Mutations in a nanobody designed against PptA

The target is the phenylpyruvate tautomerase PptA (4-oxalocrotonate tautomerase family) from Spirochaetales, or possibly one domain of it.

Target sequence: MPLVKISVRDSWTSERIKELNKVVHEGLVSALKIEDRDFFHRVYKFSKEDFVFPDFKSENFMIIELHLFPGRTDEQKEAVYREICQNVGKLGVAPADIFIQIIEQPDINWGIGGKARK

Starting nanobody, numbered sequentially along the chain: QVQLQESGGGLVQAGGSLRLSCAASGYTISNFEMGWYRQAPGKEREFVAAINTDGIEFYADSVKGRFTISRDNAKNTVYLQMNSLKPEDTAVYYCAAETTKKYWKMYWGQGTQVTVSS

In silico complex, binder last:
Amino acid sequence: MPLVKISVRDSWTSERIKELNKVVHEGLVSALKIEDRDFFHRVYKFSKEDFVFPDFKSENFMIIELHLFPGRTDEQKEAVYREICQNVGKLGVAPADIFIQIIEQPDINWGIGGKARK
Amino acid sequence: QVQLQESGGGLVQAGGSLRLSCAASGYTISNFEMGWYRQAPGKEREFVAAINTDGIEFYADSVKGRFTISRDNAKNTVYLQMNSLKPEDTAVYYCAAETTKKYWKMYWGQGTQVTVSS
């Protein structure tokens, strides 16, 4: 069950962001075999002053943070990187502009409905 | 220091083919993510194709099915096979190499002109 945070420049339109969320989610379904309804995304739009990255990156540069349940294999994580870059590439974004970080949390750190996941 | 030299550009009629080469010196490309970008007059540089160290290929939609990226680590060279060329493909084509292995570095070639006449 990934929680997904995507940081982009504010030049991204709402229409383009809808497609971005869709293609990122499709990559996660393919790589992690999650159900389609496991769709928990937040998109953050930053002004030029609030999103600093090296000058060899383009206006399409994005950071994708994926908070995962524990137990994913190295192969699954590598598939996440590959599948997201391939899918987001359909929007004209180079893989060099897609920076992905996986953050795994032990079960005790996931709470919903007033109880830990365990 | 890494240096990249493109070759194989030129004038070609629409529907024709060209093969671009990018020879690297100063370091072995086997540890680099390699890519091709292009810039038409008055436009921003745009992503064309990339190939990672595992040989996975990425393409912009505008060239998918027409262009093929490949790498030959033994010759320290990356290629772009361009088929079914259109006038819209007219641009200066740049080779790029990126690594995050020790330091996050990106290197660019000087570019080669591709002109597609109608």

All structures and binding outcomes are computed predictions, not measurements.

The first mutant, K101→R in the binder's CDR3, is predicted to bind about as well as the starting design. Neither lysine nor arginine makes lasting contact with the target, and the exchange preserves the positive charge. The starting design remains the running best.

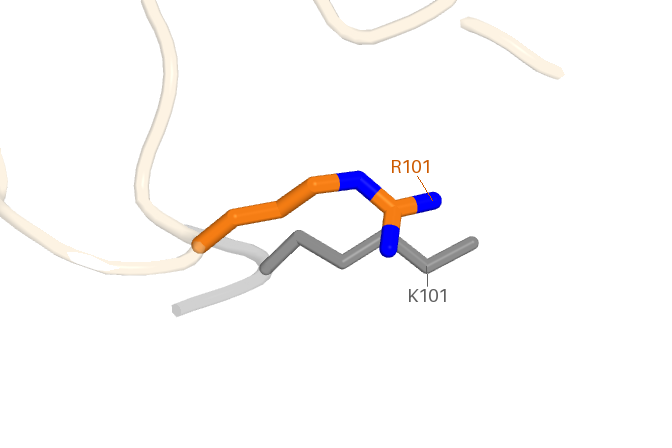
K101→R, with the old side chain in gray and the new in orange; target residues, otherwise blue, are too distant to be drawn. The close-ups each come from a single predicted structure, whose polar contacts are dashed; a bond that most other predictions lack is treated as absent in the text.

For K102→P, also in CDR3, we expect stronger binding than the running best's. Neither residue contacts the target consistently, so contacts do not explain the gain. Proline restricts the backbone and may help hold the loop in a useful shape. The mutation is carried forward.

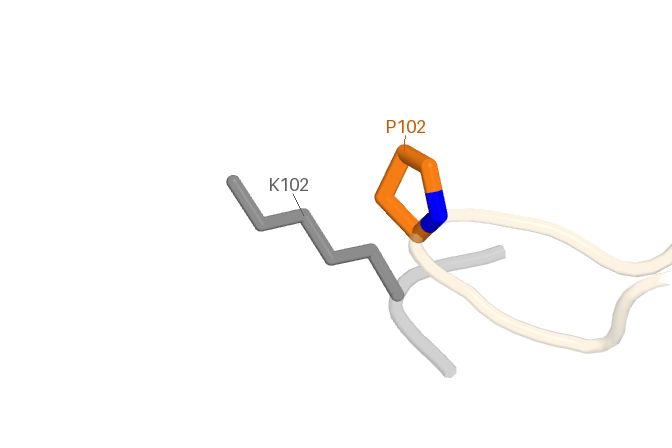
K102→P, with no target residue near enough to be drawn.

The binder bearing A50→N, E57→Y and F58→G, all in CDR2, is predicted to hold the target far worse than the running best. Previously, A50 rests on target P95, E57 makes a backbone hydrogen bond to target Q86, and F58 lies against target C85, Q86 and P95. The mutant cannot be placed reliably on the target. Losing the phenyl ring is a plausible cause, but the mutations are not separated here. None is kept.

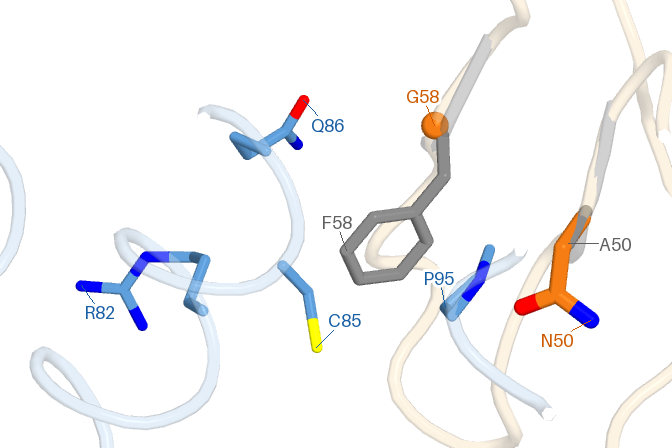
F58→G and A50→N, overlaid on the earlier design's pose, with target R82, C85, Q86 and P95.

With N52→D in CDR2 and E98→Y and W104→E in CDR3, predicted engagement with the target intensifies greatly. Position 52 has no stable contact before or after. E98 had formed a salt bridge with target K57, whereas Y98 hydrogen-bonds to that lysine and packs against target A96. W104 had lain against target F56, K57 and F99; E104 keeps the F56 contact and takes over the salt bridge.

Elsewhere, binder E33 gains contact with target P95, and binder F47 with target G92 and V93. Giving the lysine both a charged partner and a hydrogen bond may seat the binder better, though no single mutation can be credited. All three enter the running best.

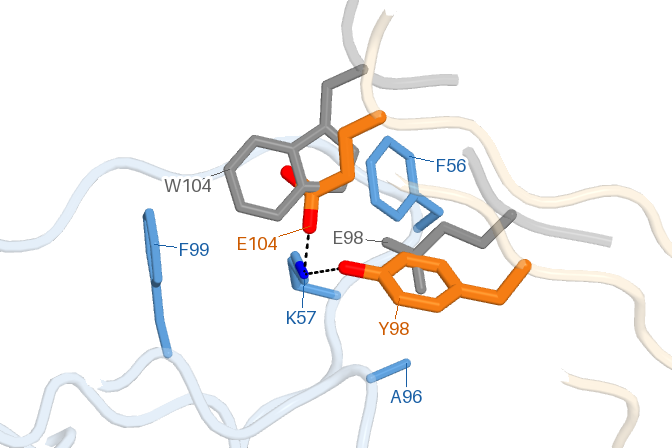
W104→E and E98→Y, with target F56, K57, A96 and F99.

With E104→I in place, predicted binding falls sharply. Isoleucine packs against target F56 and F99 but cannot form the salt bridge to target K57. This suggests that pairing with the lysine is worth more than added hydrophobic contact at this CDR3 position. E104 stays.

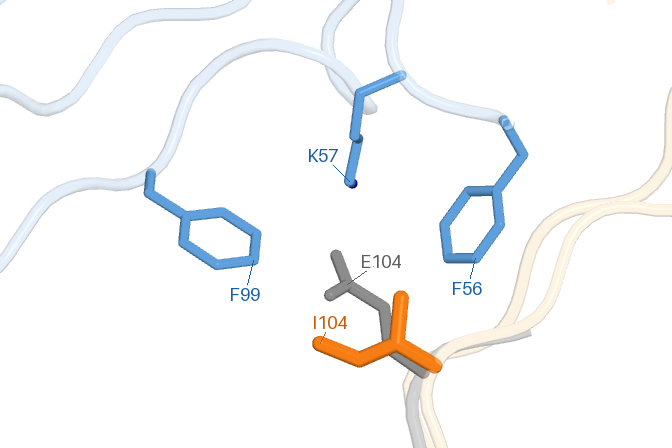
E104→I, with target F56, K57 and F99.

Changing M106→I in CDR3 leads to a large predicted impairment of binding. Both side chains touch target F56, but the hydrogen bond from binder Y98 to target K57 disappears. Isoleucine branches close to the backbone and may disturb an arrangement that the flexible methionine accommodates. M106 is retained.

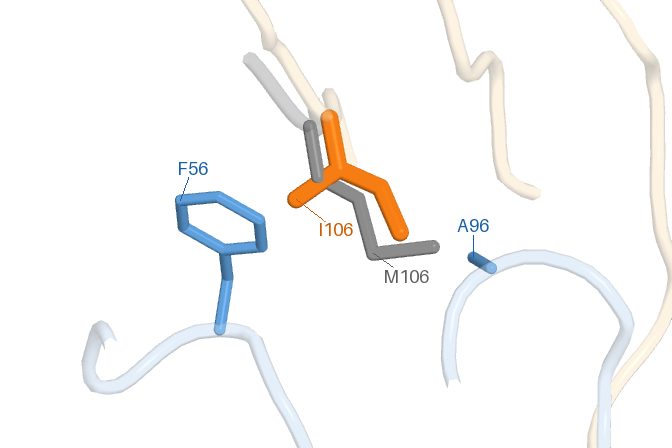
M106→I, with target F56 and A96.

Set against the running best, the CDR2 mutant combining I56→V, F58→L and Y59→L is modelled as a much weaker binder. In the running best, I56 meets target R82, F58 covers target C85, Q86 and P95, and Y59 only grazes target G89 and K90. No dependable binding arrangement emerges for the mutant. Each replacement is smaller, so together they may leave too little surface to fit this helical region. The set is dropped.

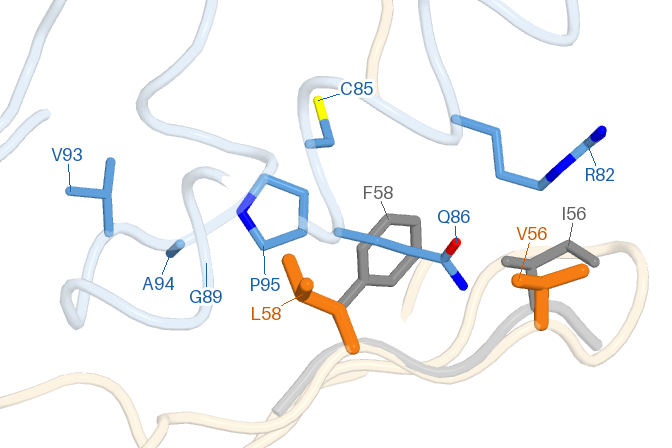
F58→L and I56→V, overlaid on the earlier design's pose, with target residues including R82, C85, Q86 and P95.

For E33→L in CDR1, Y59→W in CDR2 and Y98→G in CDR3 together, we expect far weaker binding than the running best's. L33 keeps the contact with target P95, and W59 gains a main-chain hydrogen bond with target K90. G98, however, loses tyrosine's hydrogen bond to target K57 and its packing on target A96.

The rest of CDR3 changes partners too. E104 loses target F56 and K57, M106 shifts from target F56 to A96, and the backbone of P102 hydrogen-bonds to target K57. Removing the tyrosine may unsettle the loop, although the other mutations could contribute. The running best is unchanged.

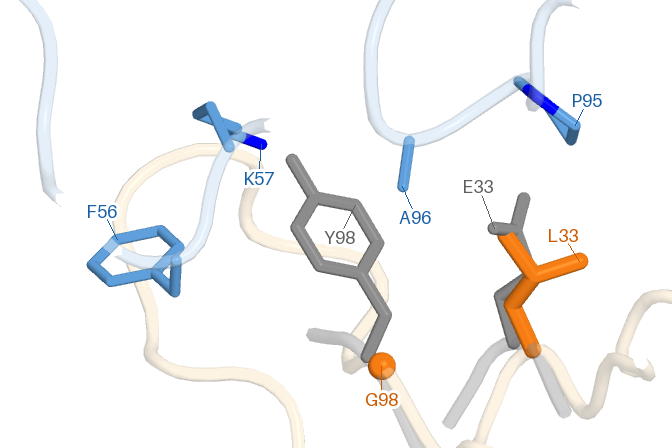
E33→L and Y98→G, with target F56, K57, P95 and A96.

The binder bearing Y98→M alone is predicted to stick to the target much less well than the running best. Methionine still reaches target A96 but lacks the hydroxyl to hydrogen-bond with target K57. Binder E33 also loses target P95, and framework D61 loses its main-chain hydrogen bond with target K90. Nonpolar packing alone appears insufficient at position 98, and the tyrosine stays.

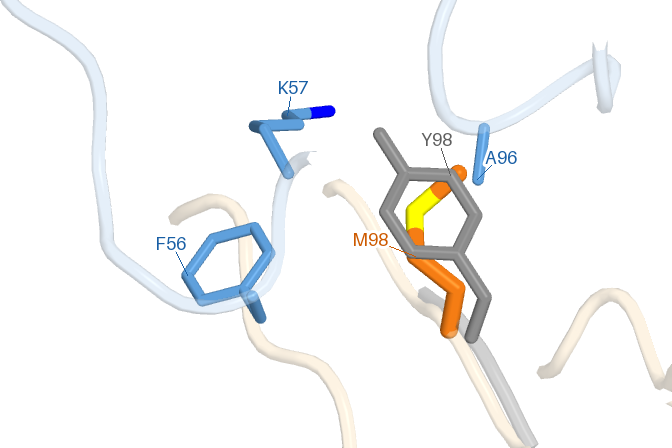
Y98→M, with target F56, K57 and A96.

With F58→L alone, predicted engagement with the target fades severely. The CDR2 phenylalanine spans target C85, Q86 and P95, whereas the leucine mutant yields no trustworthy model of the complex. Leucine is hydrophobic but lacks the broad, flat ring, so shape probably matters here. This mutation could by itself account for the result of the earlier triple mutant containing it. It is not kept.

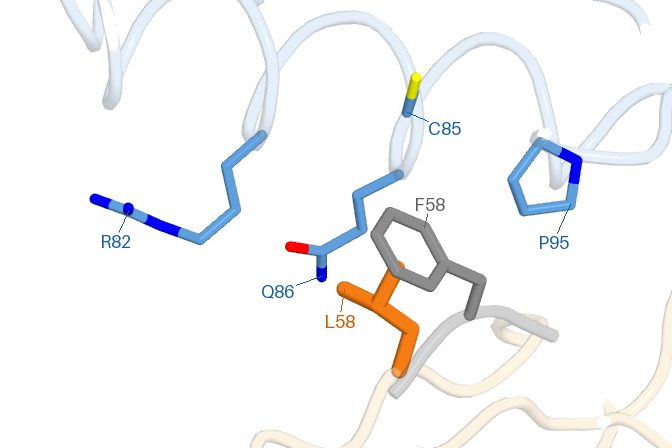
F58→L, with target R82, C85, Q86 and P95.

With E33→F in CDR1, computed binding drops steeply. Glutamate rests against target P95, but phenylalanine finds no consistent contact. In CDR3, Y98 loses its hydrogen bond to target K57 and E104 loses both target F56 and the salt bridge, while K105 now touches target F56 and M106 touches target A96. The bulky ring may push the neighbouring loop out of position. E33 remains.

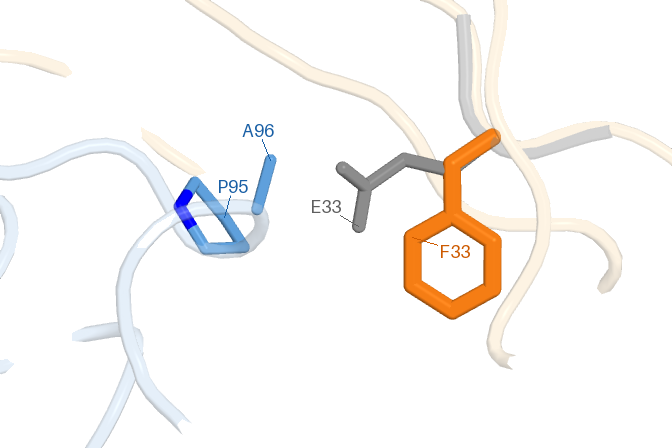
E33→F, with target P95 and A96.

The mutation F58→V produces a major predicted impairment of binding. Valine contacts target Q86, G89 and P95 but no longer reaches target C85. The hydrogen bonds from binder E57 to target Q86 and from binder Y98 to target K57 are also lost, suggesting that the shorter side chain changes how the whole binder sits. F58 stays.

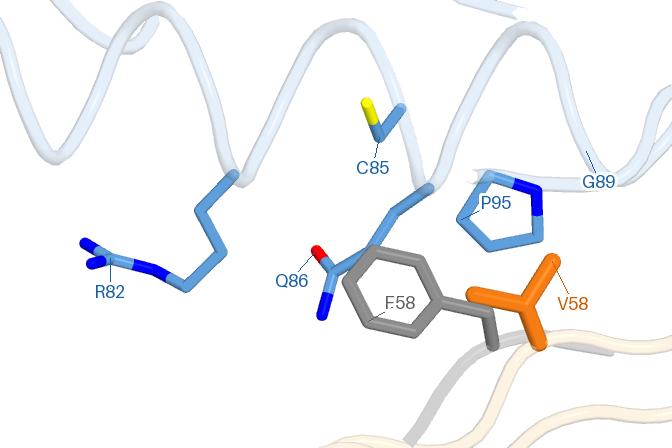
F58→V, with target R82, C85, Q86, G89 and P95.

The Y59→Q mutant in CDR2, compared with the running best, is predicted to be a stronger binder. Glutamine, like tyrosine, only brushes target G89 and K90, so the contacts offer no clear explanation. A smaller, flexible polar side chain may simply fit this edge of the interface more easily. The mutation joins the running best.

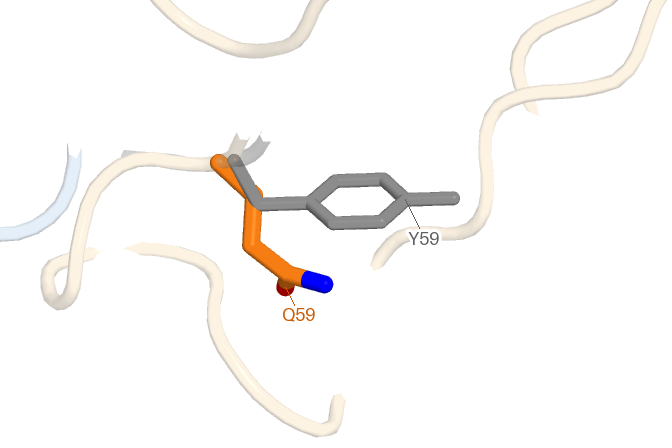
Y59→Q, with no target residue close enough to be shown.

For F58→V, now made alongside Q59, we expect binding far below the running best's. Valine again trades target C85 for G89, and the hydrogen bonds from binder E57 and Y98 again disappear. Binder I56 additionally loses target R82. Glutamine next door does not appear to compensate for the missing ring, and the mutation is discarded.

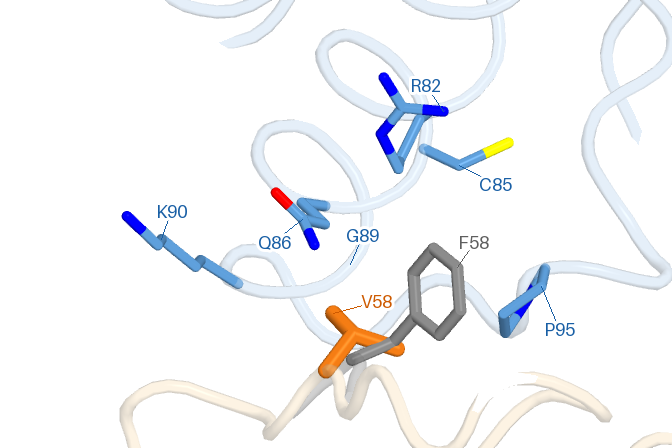
F58→V, with target R82, C85, Q86, G89, K90 and P95.

The binder bearing F58→H is predicted to grip the target far less well than the running best. Histidine preserves the contacts with target C85, Q86 and P95, yet binder E57 loses its backbone hydrogen bond to target Q86. A smaller, more polar ring probably fits this surface less well, even while touching the same residues. Phenylalanine is retained.

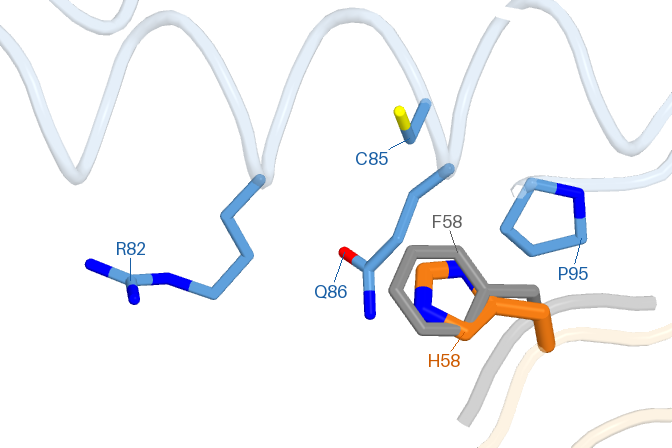
F58→H, with target R82, C85, Q86 and P95.

With I56→V and E57→I in CDR2 and E104→R in CDR3, engagement with the target is expected to weaken greatly. V56 still meets target R82, and I57 keeps the backbone hydrogen bond to target Q86. R104 gives up the packing on target F56 and replaces the salt bridge with a positive charge close to target K57. Repulsion is the likeliest explanation, although the arginine is not tested alone. None of these mutations is adopted.

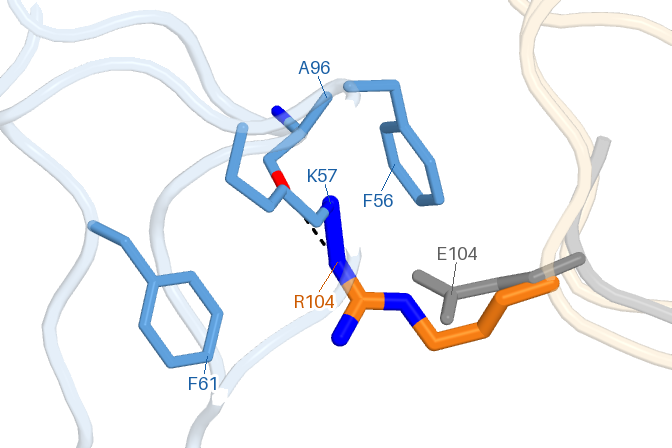
E104→R, with target F56, K57, F61 and A96.

The best design overall carries N52→D, Y59→Q, E98→Y, K102→P and W104→E. It is predicted to bind far better than the starting design, with a confidently modelled interface.

Final sequence: QVQLQESGGGLVQAGGSLRLSCAASGYTISNFEMGWYRQAPGKEREFVAAIDTDGIEFQADSVKGRFTISRDNAKNTVYLQMNSLKPEDTAVYYCAAYTTKPYEKMYWGQGTQVTVSS

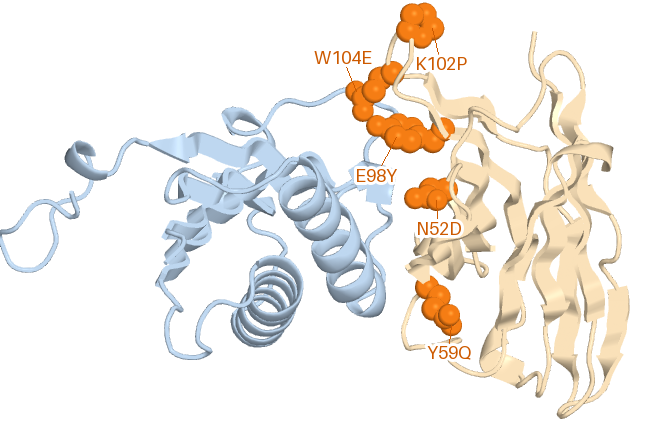
The final complex, with the target in pale blue, the binder in pale orange and the side chains that differ from the start as orange spheres.

Against this target, the predictions favor a large, flat, nonpolar side chain at binder position 58, covering target C85, Q86 and P95. Phenylalanine serves, while leucine, valine and histidine do not. Beside it, binder I56 meets target R82 and the backbone at position 57 hydrogen-bonds to target Q86. Binder E33, Y37, F47 and A50 cover the target's G89–P95 stretch, and binder D61 engages target K90.

At the target's F56–K57 loop, the predictions favor an acidic residue at binder position 104 for the salt bridge, tyrosine at 98 for combined hydrogen bonding and packing, and flexible methionine at 106. They also favor proline at 102 and glutamine at 59, although neither makes substantial contact. The changes to avoid are a smaller or more polar residue at 58, a nonpolar or probably a positive one at 104, loss of the tyrosine at 98, branching near the backbone at 106, and a bulky ring at 33.